# Side-chain substitutions in a nanobody designed against a prophage protein

The starting design was a 124-residue nanobody, modelled against a largely helical site on a prophage protein from Enterobacterales.

Target sequence: MNLKEVVKGMCKAYPGGREAMAGALGMTVTQFNNNLYEKNGCRFFEVSELEAMEDISNTSLLADYFARRRGALLVDVPHLEELDRVDLFSRAMRTSAARGQVDQIIEQALEDGVIERHEAEEIMVHHRRHLAAREEEIAAIITLFSRKKK

Starting nanobody: DVQLVESGGGLVHPGGSLRLSCAASGRTISTYAMGWFRQAPGKDREFVAAINSRGDRTYYADSVQGRFTISRDNDKNSVYLQMNSLKPEDTAVYYCAARRPISSYFDSEPLHYWGRGTQVTVSS

Co-folded model of the target and the binder:
């Protein structure tokens, strides 16, 4: 996967597609396509434009691209302002449920003894959800029991 | 599922102001990116404004930059579009859009939700 495919994915994820994305960046569709395909002397998008497209599409496709380039996984972390005093038991249950989903998807994928590419990708989607749930649980524990600063 | 209901449309004179509201129900929208689109008769639906899920970045079509302001109130599960200095060209049905978070190409759940729209008419 390359950055051109990342931009195409962000457009697919955005209501109104490429036309709407171009409008959000203040571009015509022609200008957008020139940047995307590097035509007519145009360079690919600036970093700030890529970040804007990720923001408005509400995806993490650009971040995921860079994480995978480094052989790493992207894991969502909670925003600290959204962490209220929480029922830690309830968060632990969510983590366990998410892990169970991963195990279930693996079991289903192994029914014929072969894991196909789309099945491997589905497993990894659920694995990331499990990692995110665990991260939220740990962040909640740390937040609730940390010494408050002045 | 998320349900979006727009309100606040109407008839207004050129140069006037109007405030659109979009109330979400079914789920909280605190992690959703929100936006406004519009469709004039005989034209395709076009982007107007967007606000990211955190509410700290906003984006506008060139035709409305400086005149329209998008905002969100996550406590009220709502998004707003303040429209100032309205022009006849702003006449359209305005739609609220919600975009759920996606971290993978292979996420199969519905990606976005639309409201039913509210009519805005700017005429002398």
């Amino acid at each position: 996967m390359n950055l051109k495919e990342v931009v195409k994915g962000m457009c697919k994820a955005y209501p109104g597609g490429r036309e709407a994305m171009a409008g959000a960046l203040g571009m015509t569709v022609t200008q957008f396509n020139n940047n995307l395909y590097e035509k007519n002397g145009c360079r690919f998008f600036e970093v700030s434009e890529l970040e804007a497209m990720e923001d408005i599409s509400n995806t993490s496709l650009l971040a995921d691209y860079f994480a995978r380039r480094r052989g790493a996984l992207l894991v969502d972390v909670p925003h600290l302002e959204e962490l209220d005093r929480v029922d830690l038991f309830s968060r632990a249950m969510r983590t366990s449920a998410a892990r169970g989903q991963v195990d279930q998807i693996i079991e289903q994928a192994l029914e014929d003894g072969v894991i196909e590419r789309h099945e491997a990708e589905e497993i990894m989607v659920h694995h990331r959800r499990h990692l995110a749930a665990r991260e939220e649980e740990i962040a909640a524990i740390i937040t609730l029991f940390s010494r408050k600063k002045k | 599922d998320v349900q979006l209901v727009e309100s606040g449309g109407g008839l207004v004179h050129p140069g006037g102001s109007l405030r659109l509201s979009c109330a979400a129900s079914g789920r909280t929208i605190s992690t959703y990116a929100m936006g406004w689109f519009r469709q004039a008769p005989g034209k395709d639906r076009e982007f107007v404004a967007a606000i990211n899920s955190r509410g700290d970045r906003t984006y506008y079509a060139d035709s409305v930059q400086g005149r329209f302001t998008i905002s969100r109130d996550n406590d009220k599960n709502s998004v707003y579009l303040q429209m100032n200095s309205l022009k006849p060209e702003d006449t359209a049905v305005y739609y609220c859009a919600a975009r759920r978070p996606i971290s993978s190409y292979f996420d199969s759940e519905p990606l976005h939700y639309w409201g039913r729209g509210t009519q805005v008419t700017v005429s002398s």

With residues numbered sequentially along each chain, the nanobody's framework residues Phe37, Phe47 and Trp114 covered a target patch comprising Tyr14, Pro15, Ala20, Gly23 and Ala24. CDR2 met the target's Asp55 and Ile56, while CDR1 and CDR3 converged on its Asn58 loop.

All structures and effects described here came from prediction, and binding was never measured. Each step modified the template, meaning the best design up to that point.

## Step 1

Three CDR3 substitutions were combined: arginine 100 to proline, serine 104 to tyrosine and histidine 112 to asparagine. Arg100 had grazed the target's Asn58, Ser104 had brushed Leu61, Val125 and Arg128, and His112 had rested on Pro15.

The combination was expected to enhance affinity and became the template. Pro100 and Asn112 kept their predecessors' contacts, Tyr104 skimmed the target's Asp76 and Arg128, and the binder's Tyr105 and Phe106 lost packing. These contacts did not explain the gain, although proline may have stiffened the loop.

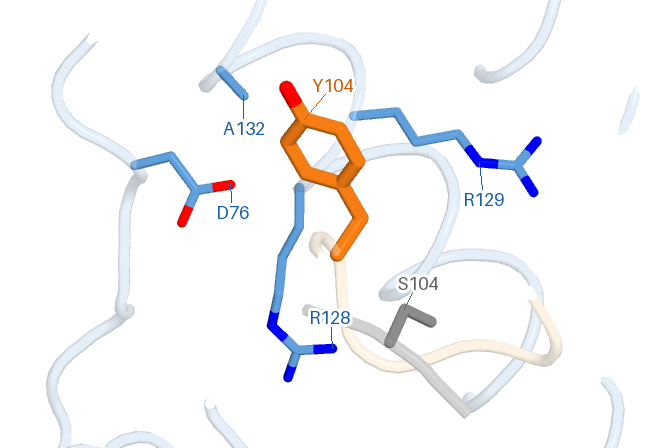
Serine 104 to tyrosine near target Asp76 and Arg128, with the old side chain gray, the new one orange and target residues blue. Here and below, any dashes link polar atoms that lie close in one sampled model; the text counts only contacts that most of the models share.

## Step 2

Arginine 99 was changed to valine and serine 103 to threonine. Arg99 had hydrogen-bonded to the target's Ala13 backbone and, through its own backbone, to Asn58; Ser103 had bonded to Asp76.

Affinity was expected to rise, and both substitutions were carried forward. Val99 kept the Asn58 bond and packed against the target's Pro15, Ser57 and Asn58, while Thr103 only brushed Ser60 and Asp76. Framework Phe37 also gained packing. Compact nonpolar contact may have outweighed the lost hydrogen bonds.

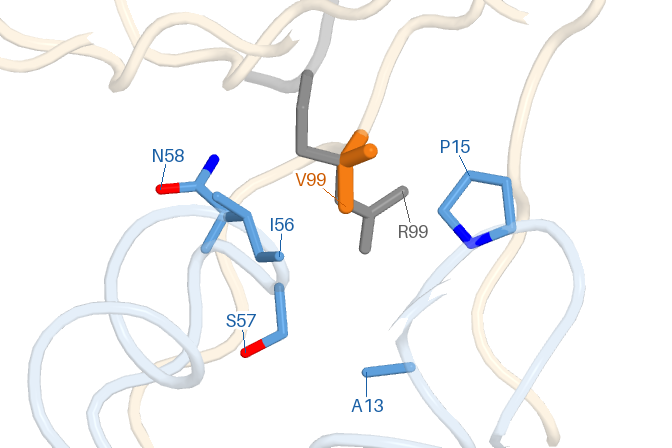
Arginine 99 to valine among target Ala13, Pro15, Ser57 and Asn58.

## Step 3

Alanine 33 to lysine in CDR1 was paired with alanine 50 to tyrosine in CDR2. The alanines had lain against the target's Asn58 and Ile56, respectively.

This pair was expected to reduce affinity sharply and was discarded. No reliable binding arrangement emerged, plausibly because one or both larger side chains could not fit where a methyl group had sat.

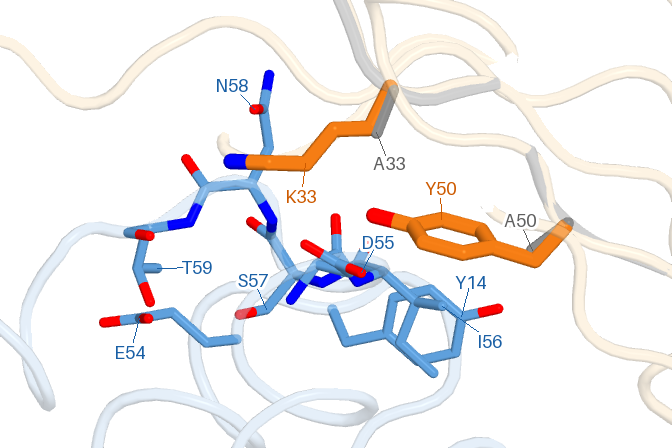
Alanine 33 to lysine and alanine 50 to tyrosine, overlaid on the template's pose near target Ile56 and Asn58.

## Step 4

Tyrosine 105, which lay against the target's Met1 and Arg68, became aspartate. Aspartate 107, which had no stable partner, became serine.

Expected affinity was essentially unchanged, so the template stood. Asp105 formed a salt bridge with the target's Arg129, and Ser107 remained free. The new charge pair may simply have compensated for the lost aromatic packing.

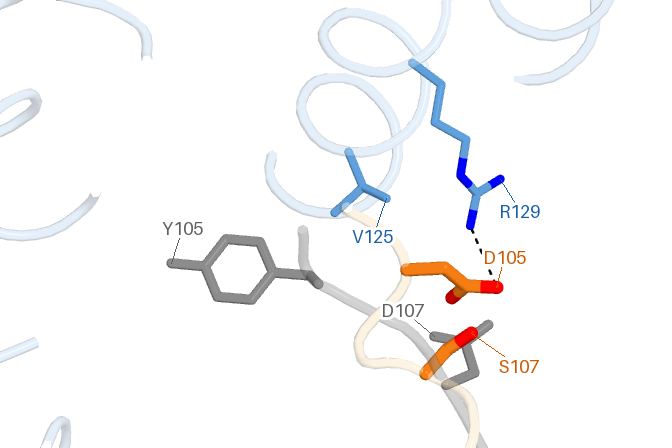
Tyrosine 105 to aspartate and aspartate 107 to serine, with target Val125 and Arg129.

## Step 5

Proline 101 and threonine 103 were each changed to asparagine. The former had lightly touched the target's Asn58, the latter Ser60 and Asp76.

The substitutions were expected to be neutral and were not retained. Asn101 still grazed Asn58, Asn103 had no lasting contact, and the binder's Tyr105 and Pro110 lost some packing. Neither replaced side chain appeared essential.

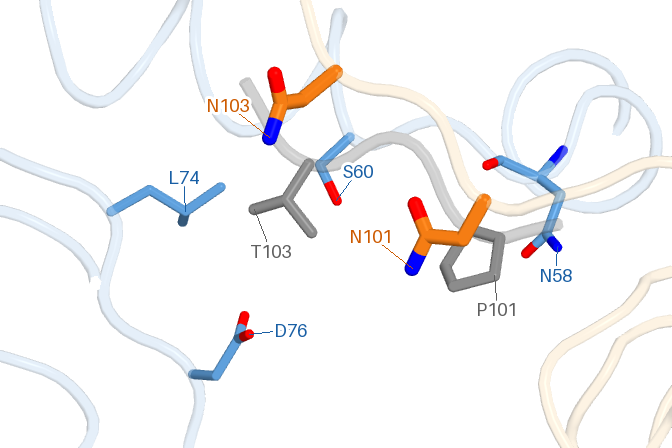
Proline 101 and threonine 103 to asparagine near target Asn58, Ser60 and Asp76.

## Step 6

Tyrosine 32 to phenylalanine accompanied tyrosine 104 to arginine. Tyr32 had skimmed the target's Asn58, while Tyr104 lacked a consistent partner in this template.

Little change in affinity was expected, and the template was kept. Phe32 retained the glancing contact, and Arg104 merely brushed the target's Leu61 and Arg129, suggesting that both positions were peripheral.

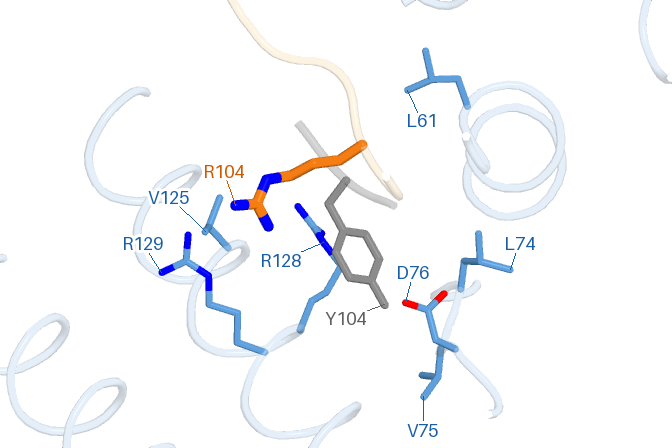
Tyrosine 104 to arginine near target Leu61, Arg128 and Arg129.

## Step 7

Serine 30, a CDR1 residue just within reach of the target's Glu82, was changed to lysine, and the unengaged tyrosine 104 to phenylalanine.

The variant was expected to bind about as well as the template and was set aside. Lys30 formed a salt bridge with Glu82 and Phe104 leaned on the target's Arg128, but the binder's Ile102 lost its packing on Thr59. Exposed salt bridges compete with water, which may have limited the benefit.

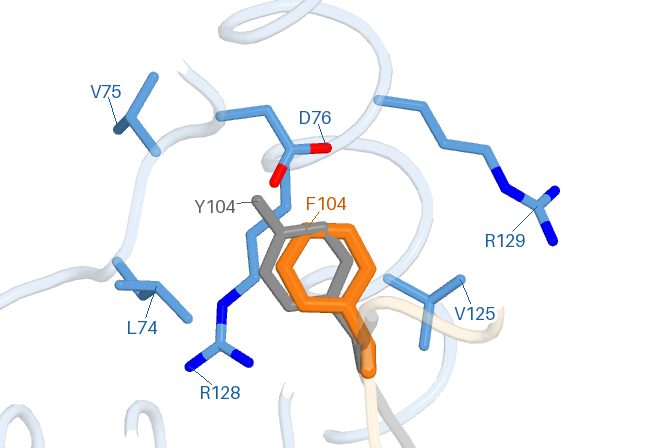
Tyrosine 104 to phenylalanine beside target Val125 and Arg128.

## Step 8

This step combined alanine 33 to glutamate, tyrosine 104 to isoleucine and tyrosine 105 to histidine. Ala33 had contacted the target's Asn58, Tyr104 nothing consistently, and Tyr105 Met1 and Arg68.

A large reduction in affinity was expected, and the variant was dropped. The complex could not be modelled with confidence. Because positions 104 and 105 had tolerated other substitutions, crowding or charge burial at position 33 was the likeliest cause, though it was not tested alone.

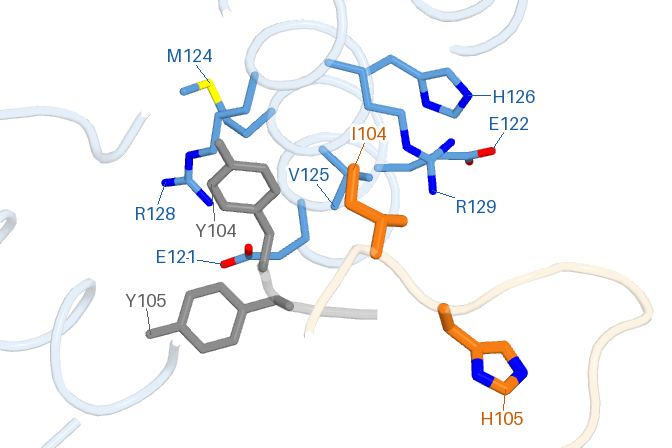
Tyrosine 104 to isoleucine and tyrosine 105 to histidine, overlaid on the template's pose near target Val125, Arg128 and Arg129.

## Step 9

Proline 101 became asparagine and threonine 103 became serine, altering the light contacts with the target's Asn58, Ser60 and Asp76.

Expected affinity held level, leaving the template in place. Asn101 packed against Asn58 and Ser103 hydrogen-bonded to Asp76, but the binder's Asn112 lost a bond to the target's Ala13 backbone. Gains and losses may have cancelled.

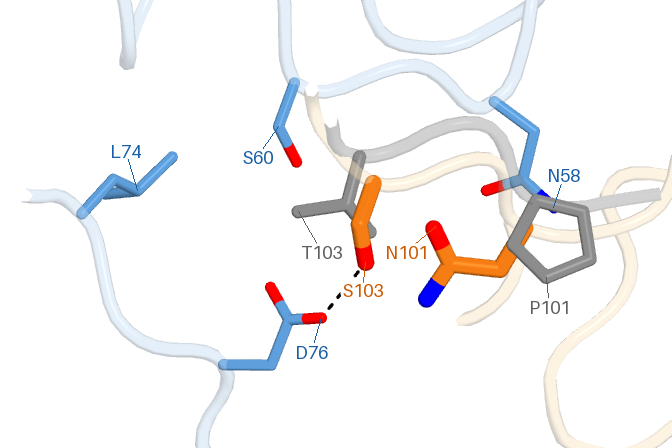
Threonine 103 to serine and proline 101 to asparagine near target Asn58 and Asp76.

## Step 10

Alanine 33 was changed to serine and alanine 50 to leucine, at the contacts with the target's Asn58 and Ile56.

These substitutions were expected to reduce affinity and were rejected. Both contacts survived and Ser33 added a hydrogen bond to the target's Asp55 backbone, yet framework Phe37 lost contact with Ala20. Even modest extra bulk may have disturbed the fit, although the two effects could not be separated.

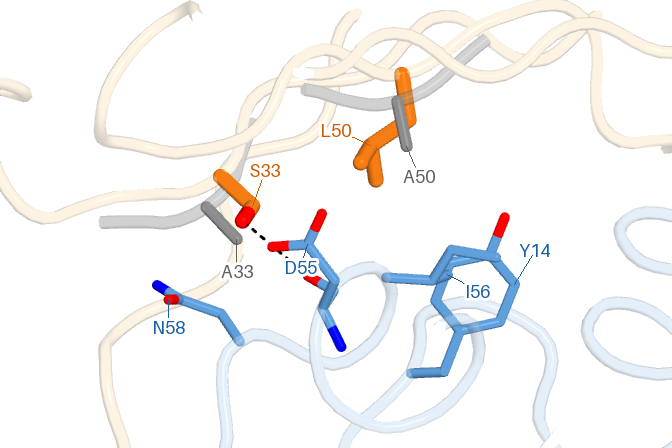
Alanine 33 to serine and alanine 50 to leucine beside target Asp55, Ile56 and Asn58.

## Step 11

Serine 30 to glutamate was combined with tyrosine 104 to aspartate. Ser30 had grazed the target's Glu82, and Tyr104 had no regular partner.

No appreciable change in affinity was expected, and neither was adopted. Glu30 made no stable contact, while Asp104 paired with the target's Arg129. Charge pairing at this edge again seemed to add little.

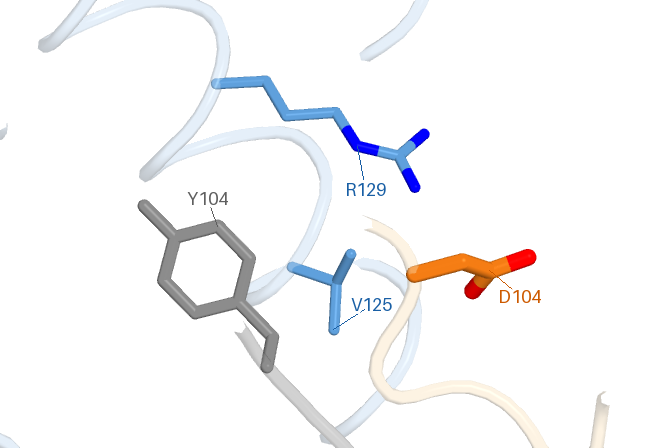
Tyrosine 104 to aspartate with target Val125 and Arg129.

## Step 12

Threonine 103, lightly touching the target's Ser60 and Asp76, became arginine; tyrosine 105, resting on Met1 and Arg68, became aspartate.

The template remained, as expected affinity scarcely moved. Arg103 formed a salt bridge with Asp76 and a backbone hydrogen bond with Ser60, while Asp105 met the target's Val125. This stretch of CDR3 appeared able to exchange partners freely.

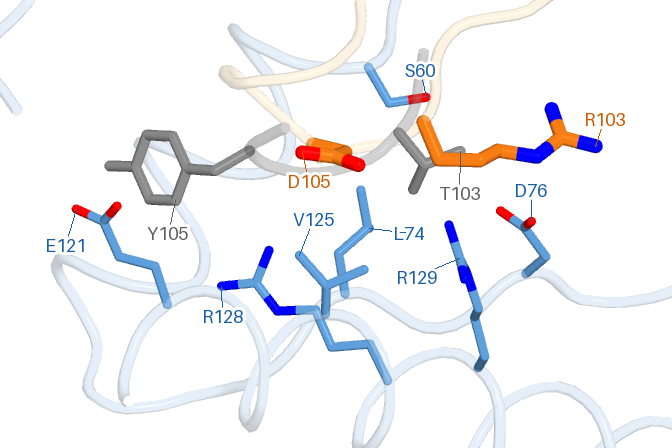
Threonine 103 to arginine and tyrosine 105 to aspartate near target Ser60, Asp76 and Val125.

## Step 13

The substitutions were arginine 57 to asparagine, tyrosine 105 to lysine and glutamate 109 to lysine. Arg57 had formed a salt bridge with the target's Asp55, Tyr105 had contacted Met1 and Arg68, and Glu109 had brushed Lys12.

Together they were expected to leave affinity much the same and were not kept. Lys105 lay against the target's Val125, and Lys109 was unengaged. The binder's Asn57 and Asn52 both hydrogen-bonded to Asp55, perhaps standing in for the salt bridge.

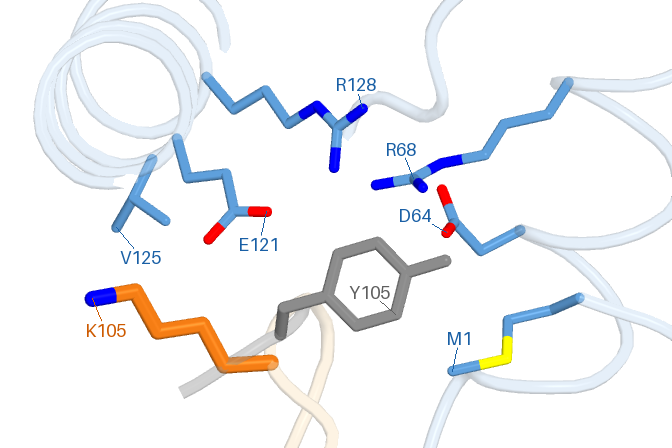
Tyrosine 105 to lysine among target Met1, Arg68 and Val125.

## Step 14

Threonine 103 was changed to serine and asparagine 112 to tryptophan. Thr103 had skimmed the target's Ser60 and Asp76; Asn112 had bonded to the Ala13 backbone and rested on Pro15.

The pair was expected to enhance affinity and became the template. Trp112 preserved the hydrogen bond while covering Ala13, Tyr14 and Pro15, and the binder's Val99 exchanged packing on Asn58 for Tyr14. Ser103 kept the same faint contacts and had brought no gain alongside Asn101 in step 9, so the broad indole ring was the more probable contributor.

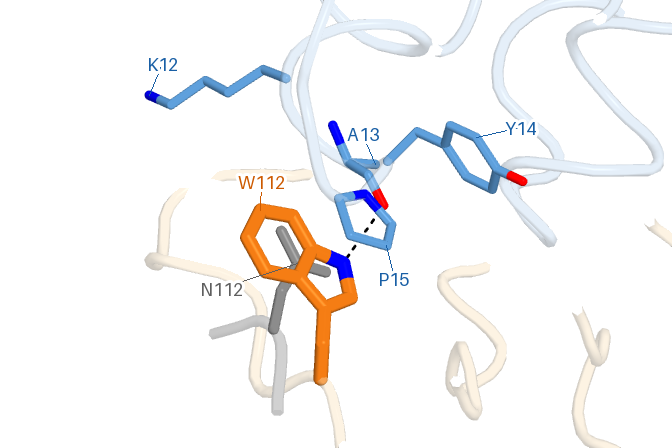
Asparagine 112 to tryptophan against target Ala13, Tyr14 and Pro15.

## Step 15

Tyrosine 59 to threonine was paired with phenylalanine 106 to isoleucine. Tyr59 had packed against the target's Ala52, Asp55 and Ile56 and hydrogen-bonded to Asp55; Phe106 had covered Lys12 and Ala13.

Affinity was expected to fall steeply, and the template was retained. The nanobody shifted, bringing Thr59 to the backbone of the target's Ala20 and Ala24 and leaving Ile106 grazing Glu121. One or both aromatic rings had probably anchored the original orientation.

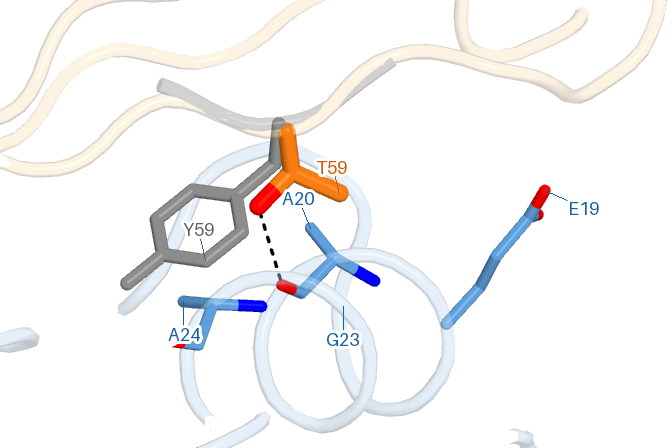
Tyrosine 59 to threonine, with the old binder overlaid on the new pose, near target Ala20, Gly23 and Ala24.

## The final design and the target's preferences

The best design came from step 14 and differed from the start by Val99, Pro100, Tyr104 and Trp112. It was expected to have much higher affinity than the starting nanobody, although its interface was modelled with only moderate confidence.

Final nanobody: DVQLVESGGGLVHPGGSLRLSCAASGRTISTYAMGWFRQAPGKDREFVAAINSRGDRTYYADSVQGRFTISRDNDKNSVYLQMNSLKPEDTAVYYCAAVPPISYYFDSEPLWYWGRGTQVTVSS

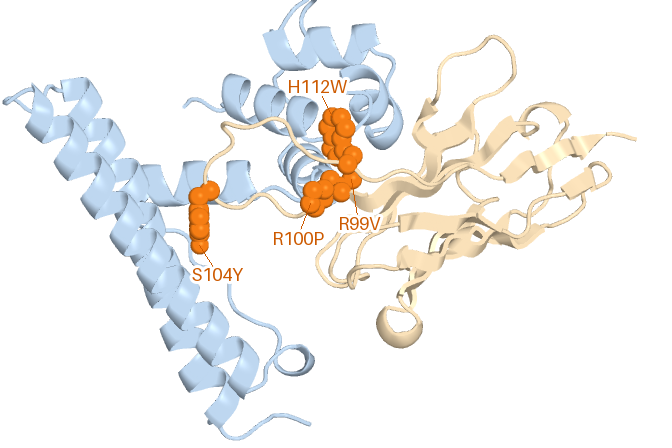
The final complex, with the target pale blue, the binder pale orange and side chains differing from the start shown as orange spheres.

The predictions favored nonpolar and aromatic coverage of the target from Lys12 to Pro15 and from Ala20 to Ala24, supplied by the binder's Phe37, Phe47, Val99, Phe106, Trp112 and Trp114. Compact valine suited position 99, and a large ring able to donate a hydrogen bond suited position 112. Alongside this patch, the binder's Tyr59 engaged the target's Asp55 and Ile56, while the backbones of Thr31, Val99 and Ile102 held its Asn58 loop.

Binder positions 30 and 103 to 105 accepted varied side chains, but added salt bridges there brought no predicted advantage. The predictions favored keeping alanine at positions 33 and 50, and argued against long or charged residues at 33 and against removing the rings of Tyr59 and Phe106 together.